Editing a minibinder against a JAB domain-containing protein

The target is a JAB domain-containing protein from Bacillales: MIPIVRVTLKPENYIMQNENYIFGCEEAAPIFIEEISECAREVISMICLNAQNEILNYSVISLGKVDKVSVDYNVLLTTALLSCAKFIIIGHNHPSNNLKPSQVDIDTTKNIGKLCKIVDVELLDSLIVTPEKKWLSIRSYIKNKGDKFNV

The starting binder is: SRSYLDDLPEEERAARLRPFFRGMAERAGDAERFLERARALGRYLENDPEEAARVIEREADDPDFRAVFRLLRGDPTEAARVLSDEYDRIFG

A model of the two together, with the target as the first chain:
């Protein structure tokens, strides 16, 4: 007897907002601000996009581990691939209200980008959000320093 | 850099936008009419901001139109060109 299977994502909840597409950080930032900016612990979450830049879903990837390089790559990859994502955007909060990315934040972003490229997914950005509802694009930060975001 | 398209060479930027415009044209039901509206908005943003504002307010409930409007404000000539190319591919 051979099982026939289908693997799917089951929605747990819904984000209510008016925009269907993300082409820049100004569209992405409000979503992360609303969902994680006030969390007491660091939370990493992800937006999956299709090839039309249409938002497919939002998911939490890990809790309280960003500054220790403990991103759950299995959850990230499983979610992105099962979503049939072409692009992803990640974000995390800094409960301290400090927008400046740490070297760990930058290294983690670059590692996720490399991993995604191997499986034909593109990481578009990594955002930091704060309880004061401010945000920073790590993509912009890296490029302002004269470096490339995608290697 | 606030747009994820800004750093791309022109041809790569067009390729990135093509799936969006193709999907939008297919959903529109009258792709030619939609493309003409998008091109007209681009001209209004450059030459007649008050008319652009009226058009945006009238069409604000359409998420495809809002996305085109944002792209046109960022790079209206590039977005209009890719939109026109995809129209020609679909109907040529």
């Amino acid at each position: 007897m051979i099982p026939i299977v289908r693997v799917t994502l089951k929605p747990e909840n819904y984000i209510m907002q008016n925009e269907n597409y993300i082409f820049g950080c100004e569209e992405a930032a409000p979503i992360f601000i609303e969902e994680i900016s006030e969390c007491a612990r660091e939370v990493i979450s992800m937006i999956c996009l299709n090839a039309q830049n249409e938002i497919l879903n939002y998911s939490v990837i890990s809790l309280g581990k960003v500054d220790k390089v403990s991103v759950d790559y299995n959850v990230l990859l499983t979610t992105a691939l099962l979503s049939c994502a072409k692009f992803i955007i990640i974000g995390h909060n800094h409960p301290s209200n400090n927008l400046k990315p740490s070297q760990v934040d930058i290294d983690t972003t670059k590692n996720i980008g490399k991993l995604c490229k191997i499986v034909d997914v593109e990481l578009l950005d990594s955002l930091i959000v704060t309880p004061e509802k401010k945000w920073l694009s790590i993509r912009s930060y890296i490029k302002n320093k004269g470096d490339k975001f995608n290697v | 850099s606030r747009s994820y398209l800004d750093d791309l060479p022109e041809e790569e930027r067009a390729a990135r936008l093509r799936p969006f415009f193709r999907g939008m044209a297919e959903r529109a039901g009258d792709a030619e009419r939609f493309l003409e509206r998008a091109r007209a908005l681009g001209r209004y943003l450059e030459n007649d901001p008050e008319e652009a504002a009226r058009v945006i307010e009238r069409e604000a409930d359409d998420p495809d139109f809002r996305a085109v409007f944002r792209l046109l404000r960022g790079d209206p000539t590039e977005a209009a060109r890719v939109l026109s190319d995809e129209y020609d591919r679909i109907f040529g």

All structures and outcomes here come from computation, and none was measured in the laboratory.

What happens when the binder receives p.Ser3Tyr, p.Leu71Ile and p.Asp75Tyr together? Ser3 grazes the target's Phe23 and Gly24, Leu71 rests against Phe23, and Asp75 has no lasting contact. The variant comes out ahead in the prediction and becomes the parent, the design on which the next step builds. Tyr3 lies against Phe23 and hydrogen-bonds to the target's Glu27, Ile71 stays on Phe23, and Tyr75 remains unengaged. Better coverage of Phe23 may help, but no edit can be credited alone.

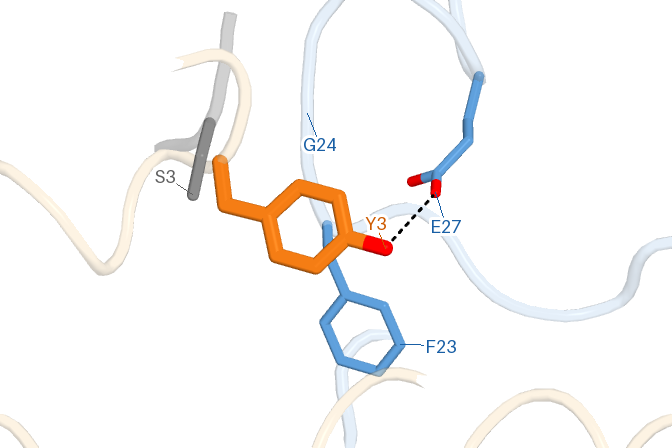
The p.Ser3Tyr edit near Phe23, Gly24 and Glu27, with the old side chain gray, the new one orange and target residues blue. Here and below, any dashes link polar atoms that lie close in one sampled model; a bond that most other predictions lack is treated as absent in the text.

What does p.Asp7Lys do? Asp7, in the binder's opening loop, forms salt bridges with the target's Arg139 and Lys143. The variant is expected to be a much weaker binder, and the parent stays. No reliable bound arrangement emerges, probably because lysine replaces attraction to these positive residues with repulsion.

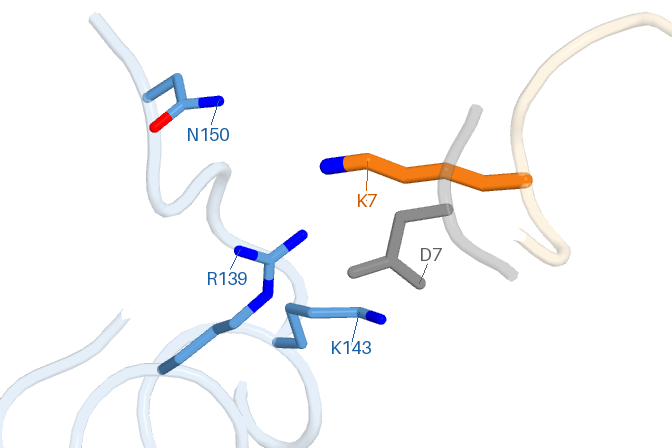
The p.Asp7Lys variant laid onto the parent's pose, near the target's Arg139, Lys143 and Asn150.

How do p.Tyr4Asp, p.Asp7Trp and p.Arg16Asn fare together? Tyr4 nestles among the target's Phe23, Gly24, Cys25, Leu124, Asp125 and Arg139, hydrogen-bonding to Asp125 and to the backbone of Phe23 and Cys25. Asp7 holds its salt bridges, while Arg16 touches the target's Phe87 and pairs with Glu122. This variant falls far behind in the prediction and is dropped. It cannot be placed with confidence; losing the ring and both charges plausibly costs too much, though their shares are unknown.

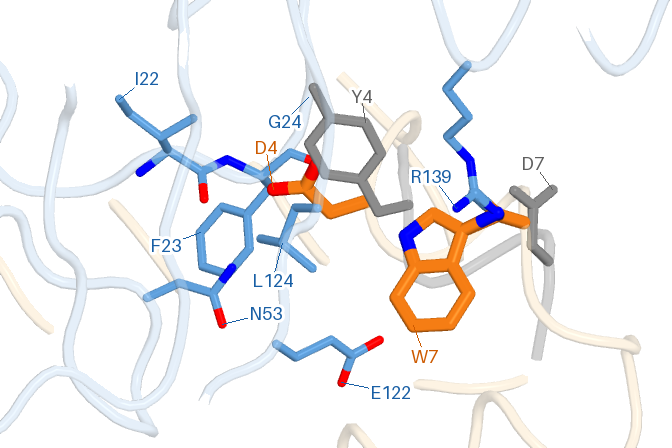
The p.Tyr4Asp and p.Asp7Trp edits, with target residues including Phe23, Leu124 and Arg139.

What about p.Tyr4Arg with p.Arg66Lys and p.Arg70Tyr? Besides Tyr4, these edits replace two arginines in the binder's fourth helix. Arg66 bonds to the target's Asn18 backbone and Glu19, while Arg70 pairs with Glu19 and Glu27 and touches Phe23. A much weaker binder is expected, so the parent stands. The bound position is again uncertain. Arg4 may suit its partly greasy site poorly, and Tyr70 cannot form salt bridges, but the effects are inseparable.

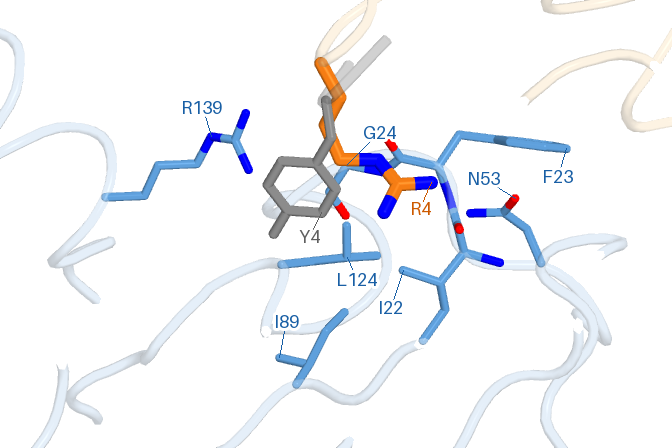
The p.Tyr4Arg edit laid onto the parent's pose, near target residues including Phe23, Leu124 and Arg139.

Does p.Ala40Pro matter? Ala40 lies in the binder's second helix, without steady target contact. The prediction is essentially unchanged, and the edit is not kept. Pro40 is equally detached, so any helix strain apparently spares the interface.

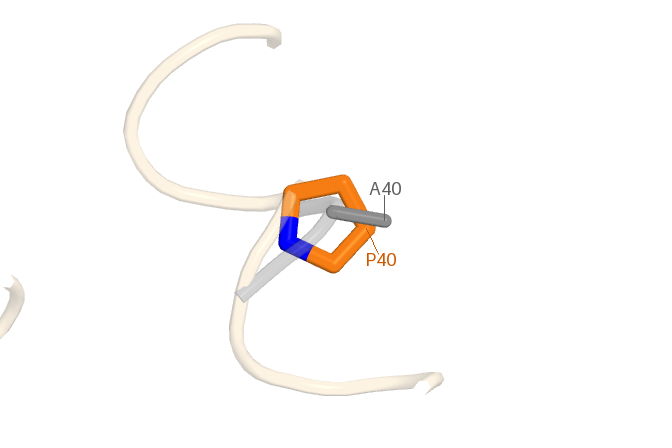
The p.Ala40Pro edit, with no target residue close enough to draw.

What follows from p.Arg27His? Arg27, in the binder's first helix, hydrogen-bonds to the target's Tyr21 and forms a salt bridge with Glu54. The variant finishes level in the prediction, leaving the parent in place. His27 loses both partners, while the opening loop gains backbone bonds to the target's Cys25 and Arg139. Those may compensate, or the arginine may contribute little.

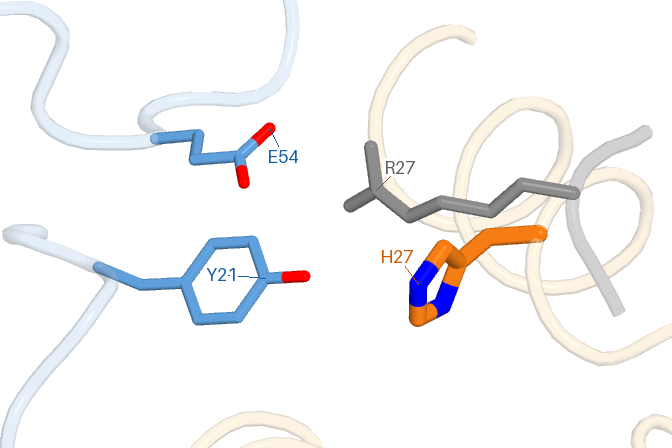
The p.Arg27His edit near the target's Tyr21 and Glu54.

How does p.Ala67Leu turn out? The binder's Ala67 sits against the target's Tyr21 and Phe23. The result is expected to be a weaker binder and is set aside. Leu67 touches the same rings, but the binder's Tyr3 loses Phe23 and its Phe20 loses Gln52. The larger side chain probably unsettles a close fit.

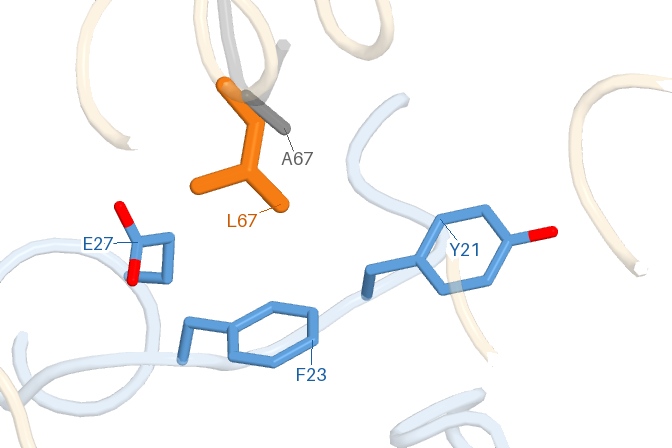
The p.Ala67Leu edit near the target's Tyr21, Phe23 and Glu27, with the old binder laid onto the new pose.

And p.Asp64Ile? The binder's Asp64 hydrogen-bonds to the target's Tyr21 but lies near the similarly charged Glu54. Predicted binding is about the same, so Asp64 stays. Ile64 only brushes Tyr21; perhaps the lost bond and the relieved repulsion cancel.

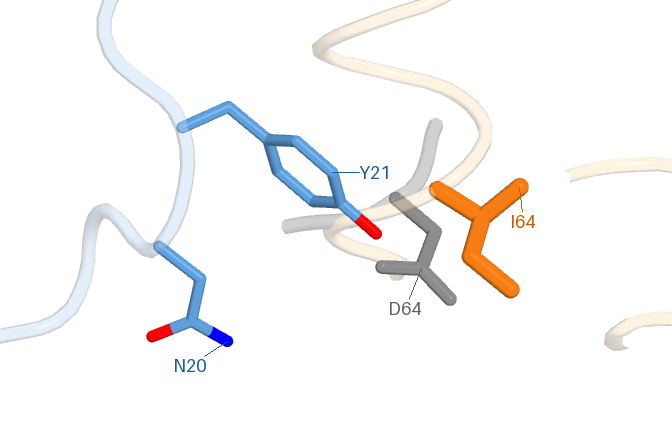
The p.Asp64Ile edit beside the target's Asn20 and Tyr21.

What comes of p.Tyr3Phe, p.Asp64Glu and p.Ile71Phe together? Tyr3 and Ile71 both touch the target's Phe23, with Tyr3 also bonding to Glu27 and Asp64 to Tyr21. The combination comes out far behind in the prediction and is discarded. No dependable complex is modelled. Phe71 could crowd Phe23, although the missing hydroxyl and the longer acid may also contribute.

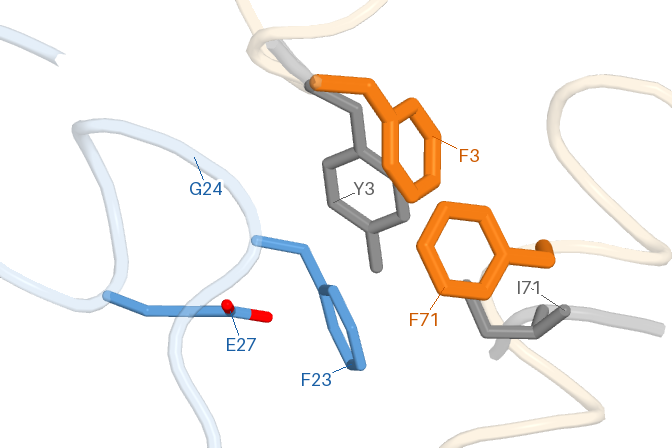
The p.Tyr3Phe and p.Ile71Phe edits around the target's Phe23, Gly24 and Glu27.

What is the effect of p.Leu35Phe? Leu35, in the binder's second helix, makes no lasting target contact. The variant is expected to be a stronger binder and becomes the parent. Phe35 does not engage the target either, though Tyr3 now also leans on the target's Glu27. The contacts do not clearly explain the gain.

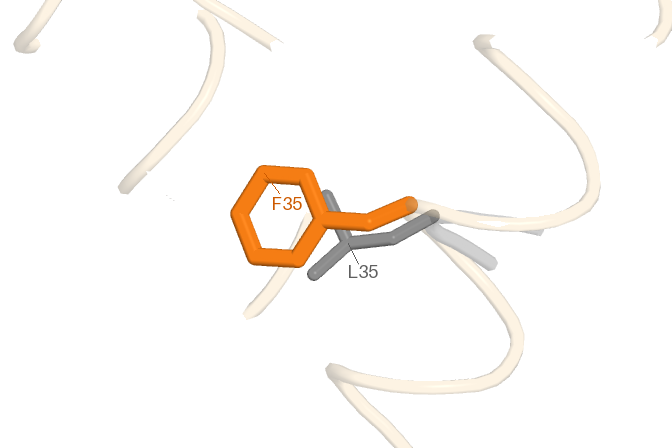
The p.Leu35Phe edit, with no target residue near enough to show.

Where does p.Pro19Asp lead? Pro19, in the binder's first helix, touches the target's Ala51 and bonds through its backbone to Gln52. The edit comes out ahead in the prediction and is carried forward. Asp19 keeps the backbone bond, the binder's Met24 reaches Gln52, and Arg70 gains a bond to the target's Tyr21 backbone, although Tyr3 loses Glu27. Removing proline may let the helix settle more favorably.

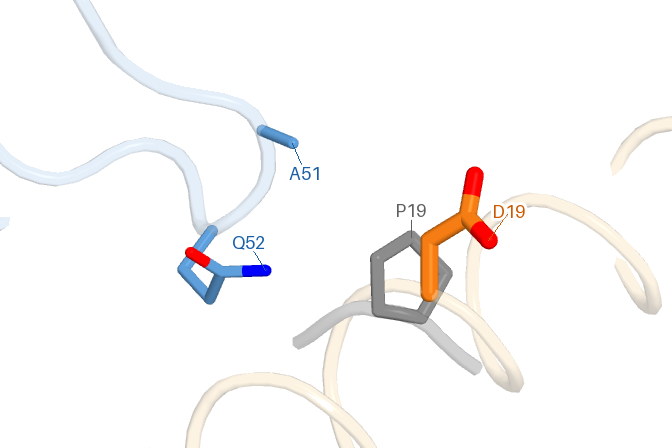
The p.Pro19Asp edit beside the target's Ala51 and Gln52.

How does p.Met24Trp compare? The binder's Met24 lies against the target's Tyr21 and Gln52. Tryptophan is expected to make a weaker binder, so methionine remains. Trp24 has the same partners, and contacts alone leave the loss unexplained; a rigid ring may fit less well than a flexible chain.

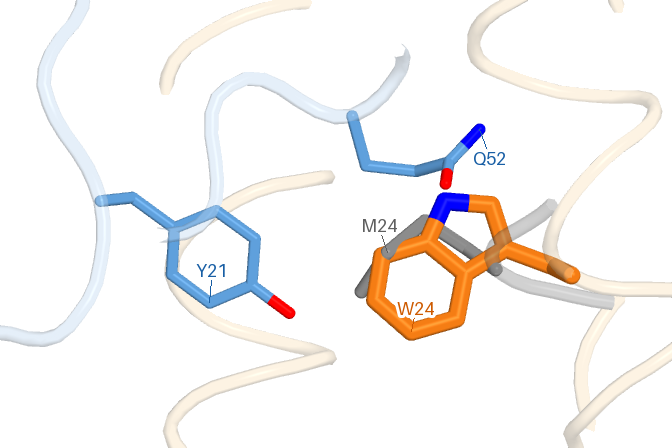
The p.Met24Trp edit near the target's Tyr21 and Gln52.

Does p.Ile90Leu change anything? Ile90, in the binder's last helix, has no steady target partner. The prediction shows a tie, and the parent is retained. Leu90 also stays clear, which probably makes this similar side chain interchangeable.

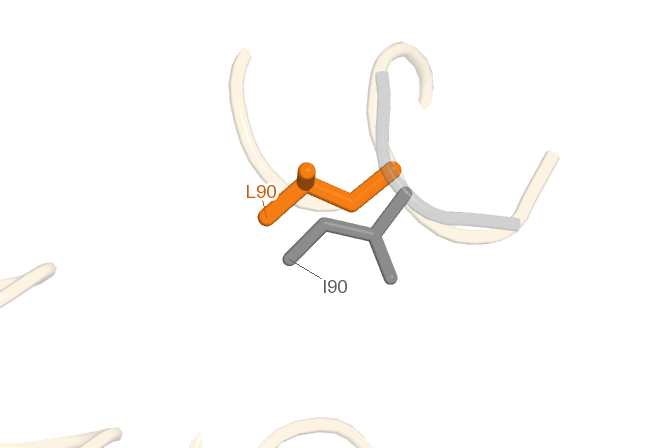
The p.Ile90Leu edit, too far from the target for any of its residues to appear.

What about p.Gly42Ser? Gly42 sits in the binder's second helix, without persistent target contact. Expected binding hardly differs, and the edit is left out. Ser42 finds no target partner either, the likely reason it matters so little.

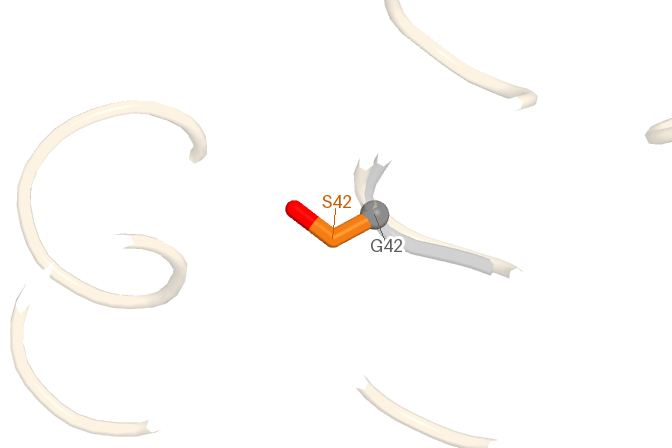
The p.Gly42Ser edit, with no target residue within drawing range.

What do p.Tyr3Leu, p.Glu12Gln and p.Phe20Tyr do together? The binder's Tyr3 touches the target's Phe23, Glu12 is unengaged, and Phe20 meets Phe23 and Gln52. The variant comes out behind in the prediction and is not adopted. Leu3 keeps Phe23 and bonds through its backbone to the target's Arg139, Gln12 stays free, and Tyr20 adds a hydrogen bond to the target's Asn53. However, the Arg16 salt bridge and the Asp19 backbone bond disappear, which may outweigh the additions.

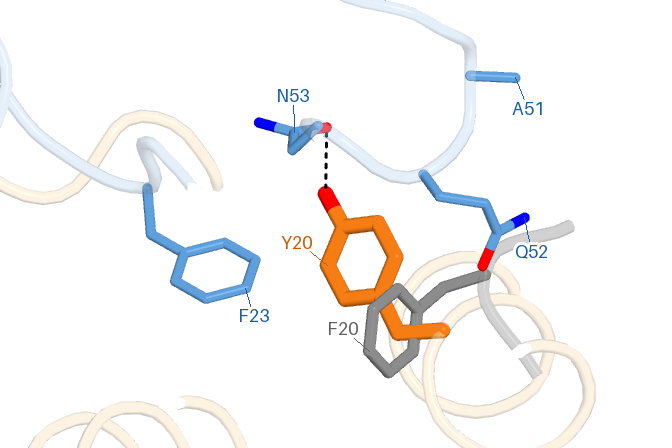
The p.Phe20Tyr edit among the target's Phe23, Ala51, Gln52 and Asn53.

How do p.Tyr3Lys, p.Phe20Tyr and p.Arg70Lys fare? Tyr3, Phe20 and Arg70 all touch the target's Phe23; Phe20 also meets Gln52, and Arg70 bonds to Glu19, Glu27 and the Tyr21 backbone. This is expected to be a much weaker binder, and the parent stays. Lys3 only skims the target, and Lys70 keeps the salt bridges but loses the backbone bond. Tyr20 again reaches Asn53, while Asp19 and Met24 lose Gln52. Thinner coverage of Phe23 and Gln52 may be responsible, though no edit is isolated.

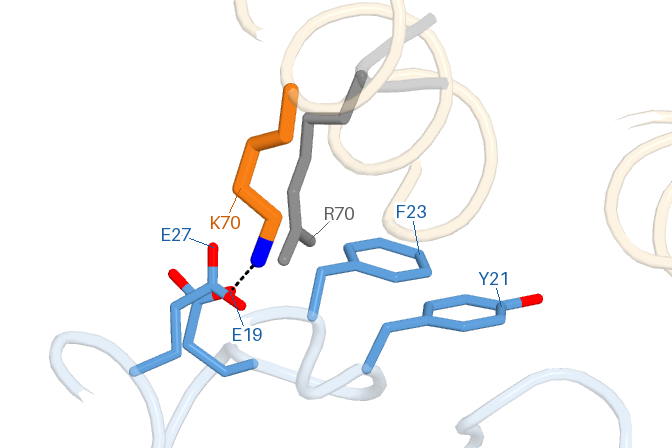
The p.Arg70Lys edit near the target's Glu19, Tyr21, Phe23 and Glu27.

The best design overall carries p.Ser3Tyr, p.Pro19Asp, p.Leu35Phe, p.Leu71Ile and p.Asp75Tyr. It has a confidently modelled interface and is expected to be a much stronger binder than the start: SRYYLDDLPEEERAARLRDFFRGMAERAGDAERFFERARALGRYLENDPEEAARVIEREADDPDFRAVFRILRGYPTEAARVLSDEYDRIFG

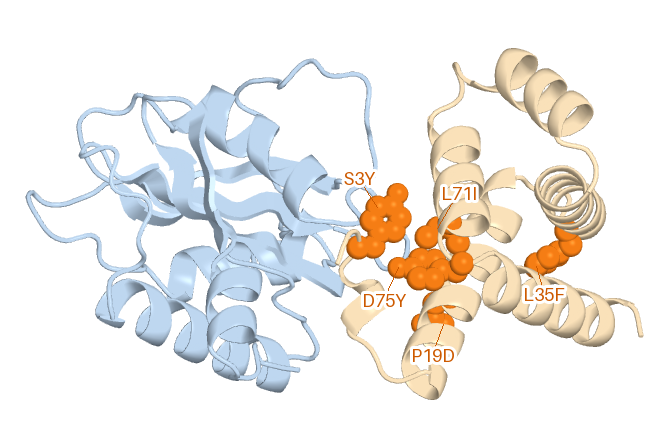
The final complex, with the target pale blue, the binder pale orange and side chains that differ from the start as orange spheres.

The predictions favor a binder that surrounds the target's Phe23 and Tyr21 with closely fitted side chains: rings at binder positions 3 and 20, isoleucine at 71, flexible methionine at 24 and small alanine at 67. They favor Tyr4 anchored beside the target's Leu124 and Asp125, and arginines at 16, 66 and 70 facing its glutamates, although these residues were changed only in combinations. Single edits support an acid at 7, opposite the target's Arg139 and Lys143, along with aspartate over proline at 19 and phenylalanine at 35. Positions 27, 40, 42, 64 and 90 tolerate the replacements tried. The predictions argue against positive charge at 7, extra bulk at 24 or 67, and, less certainly, giving up the tyrosines at 3 and 4.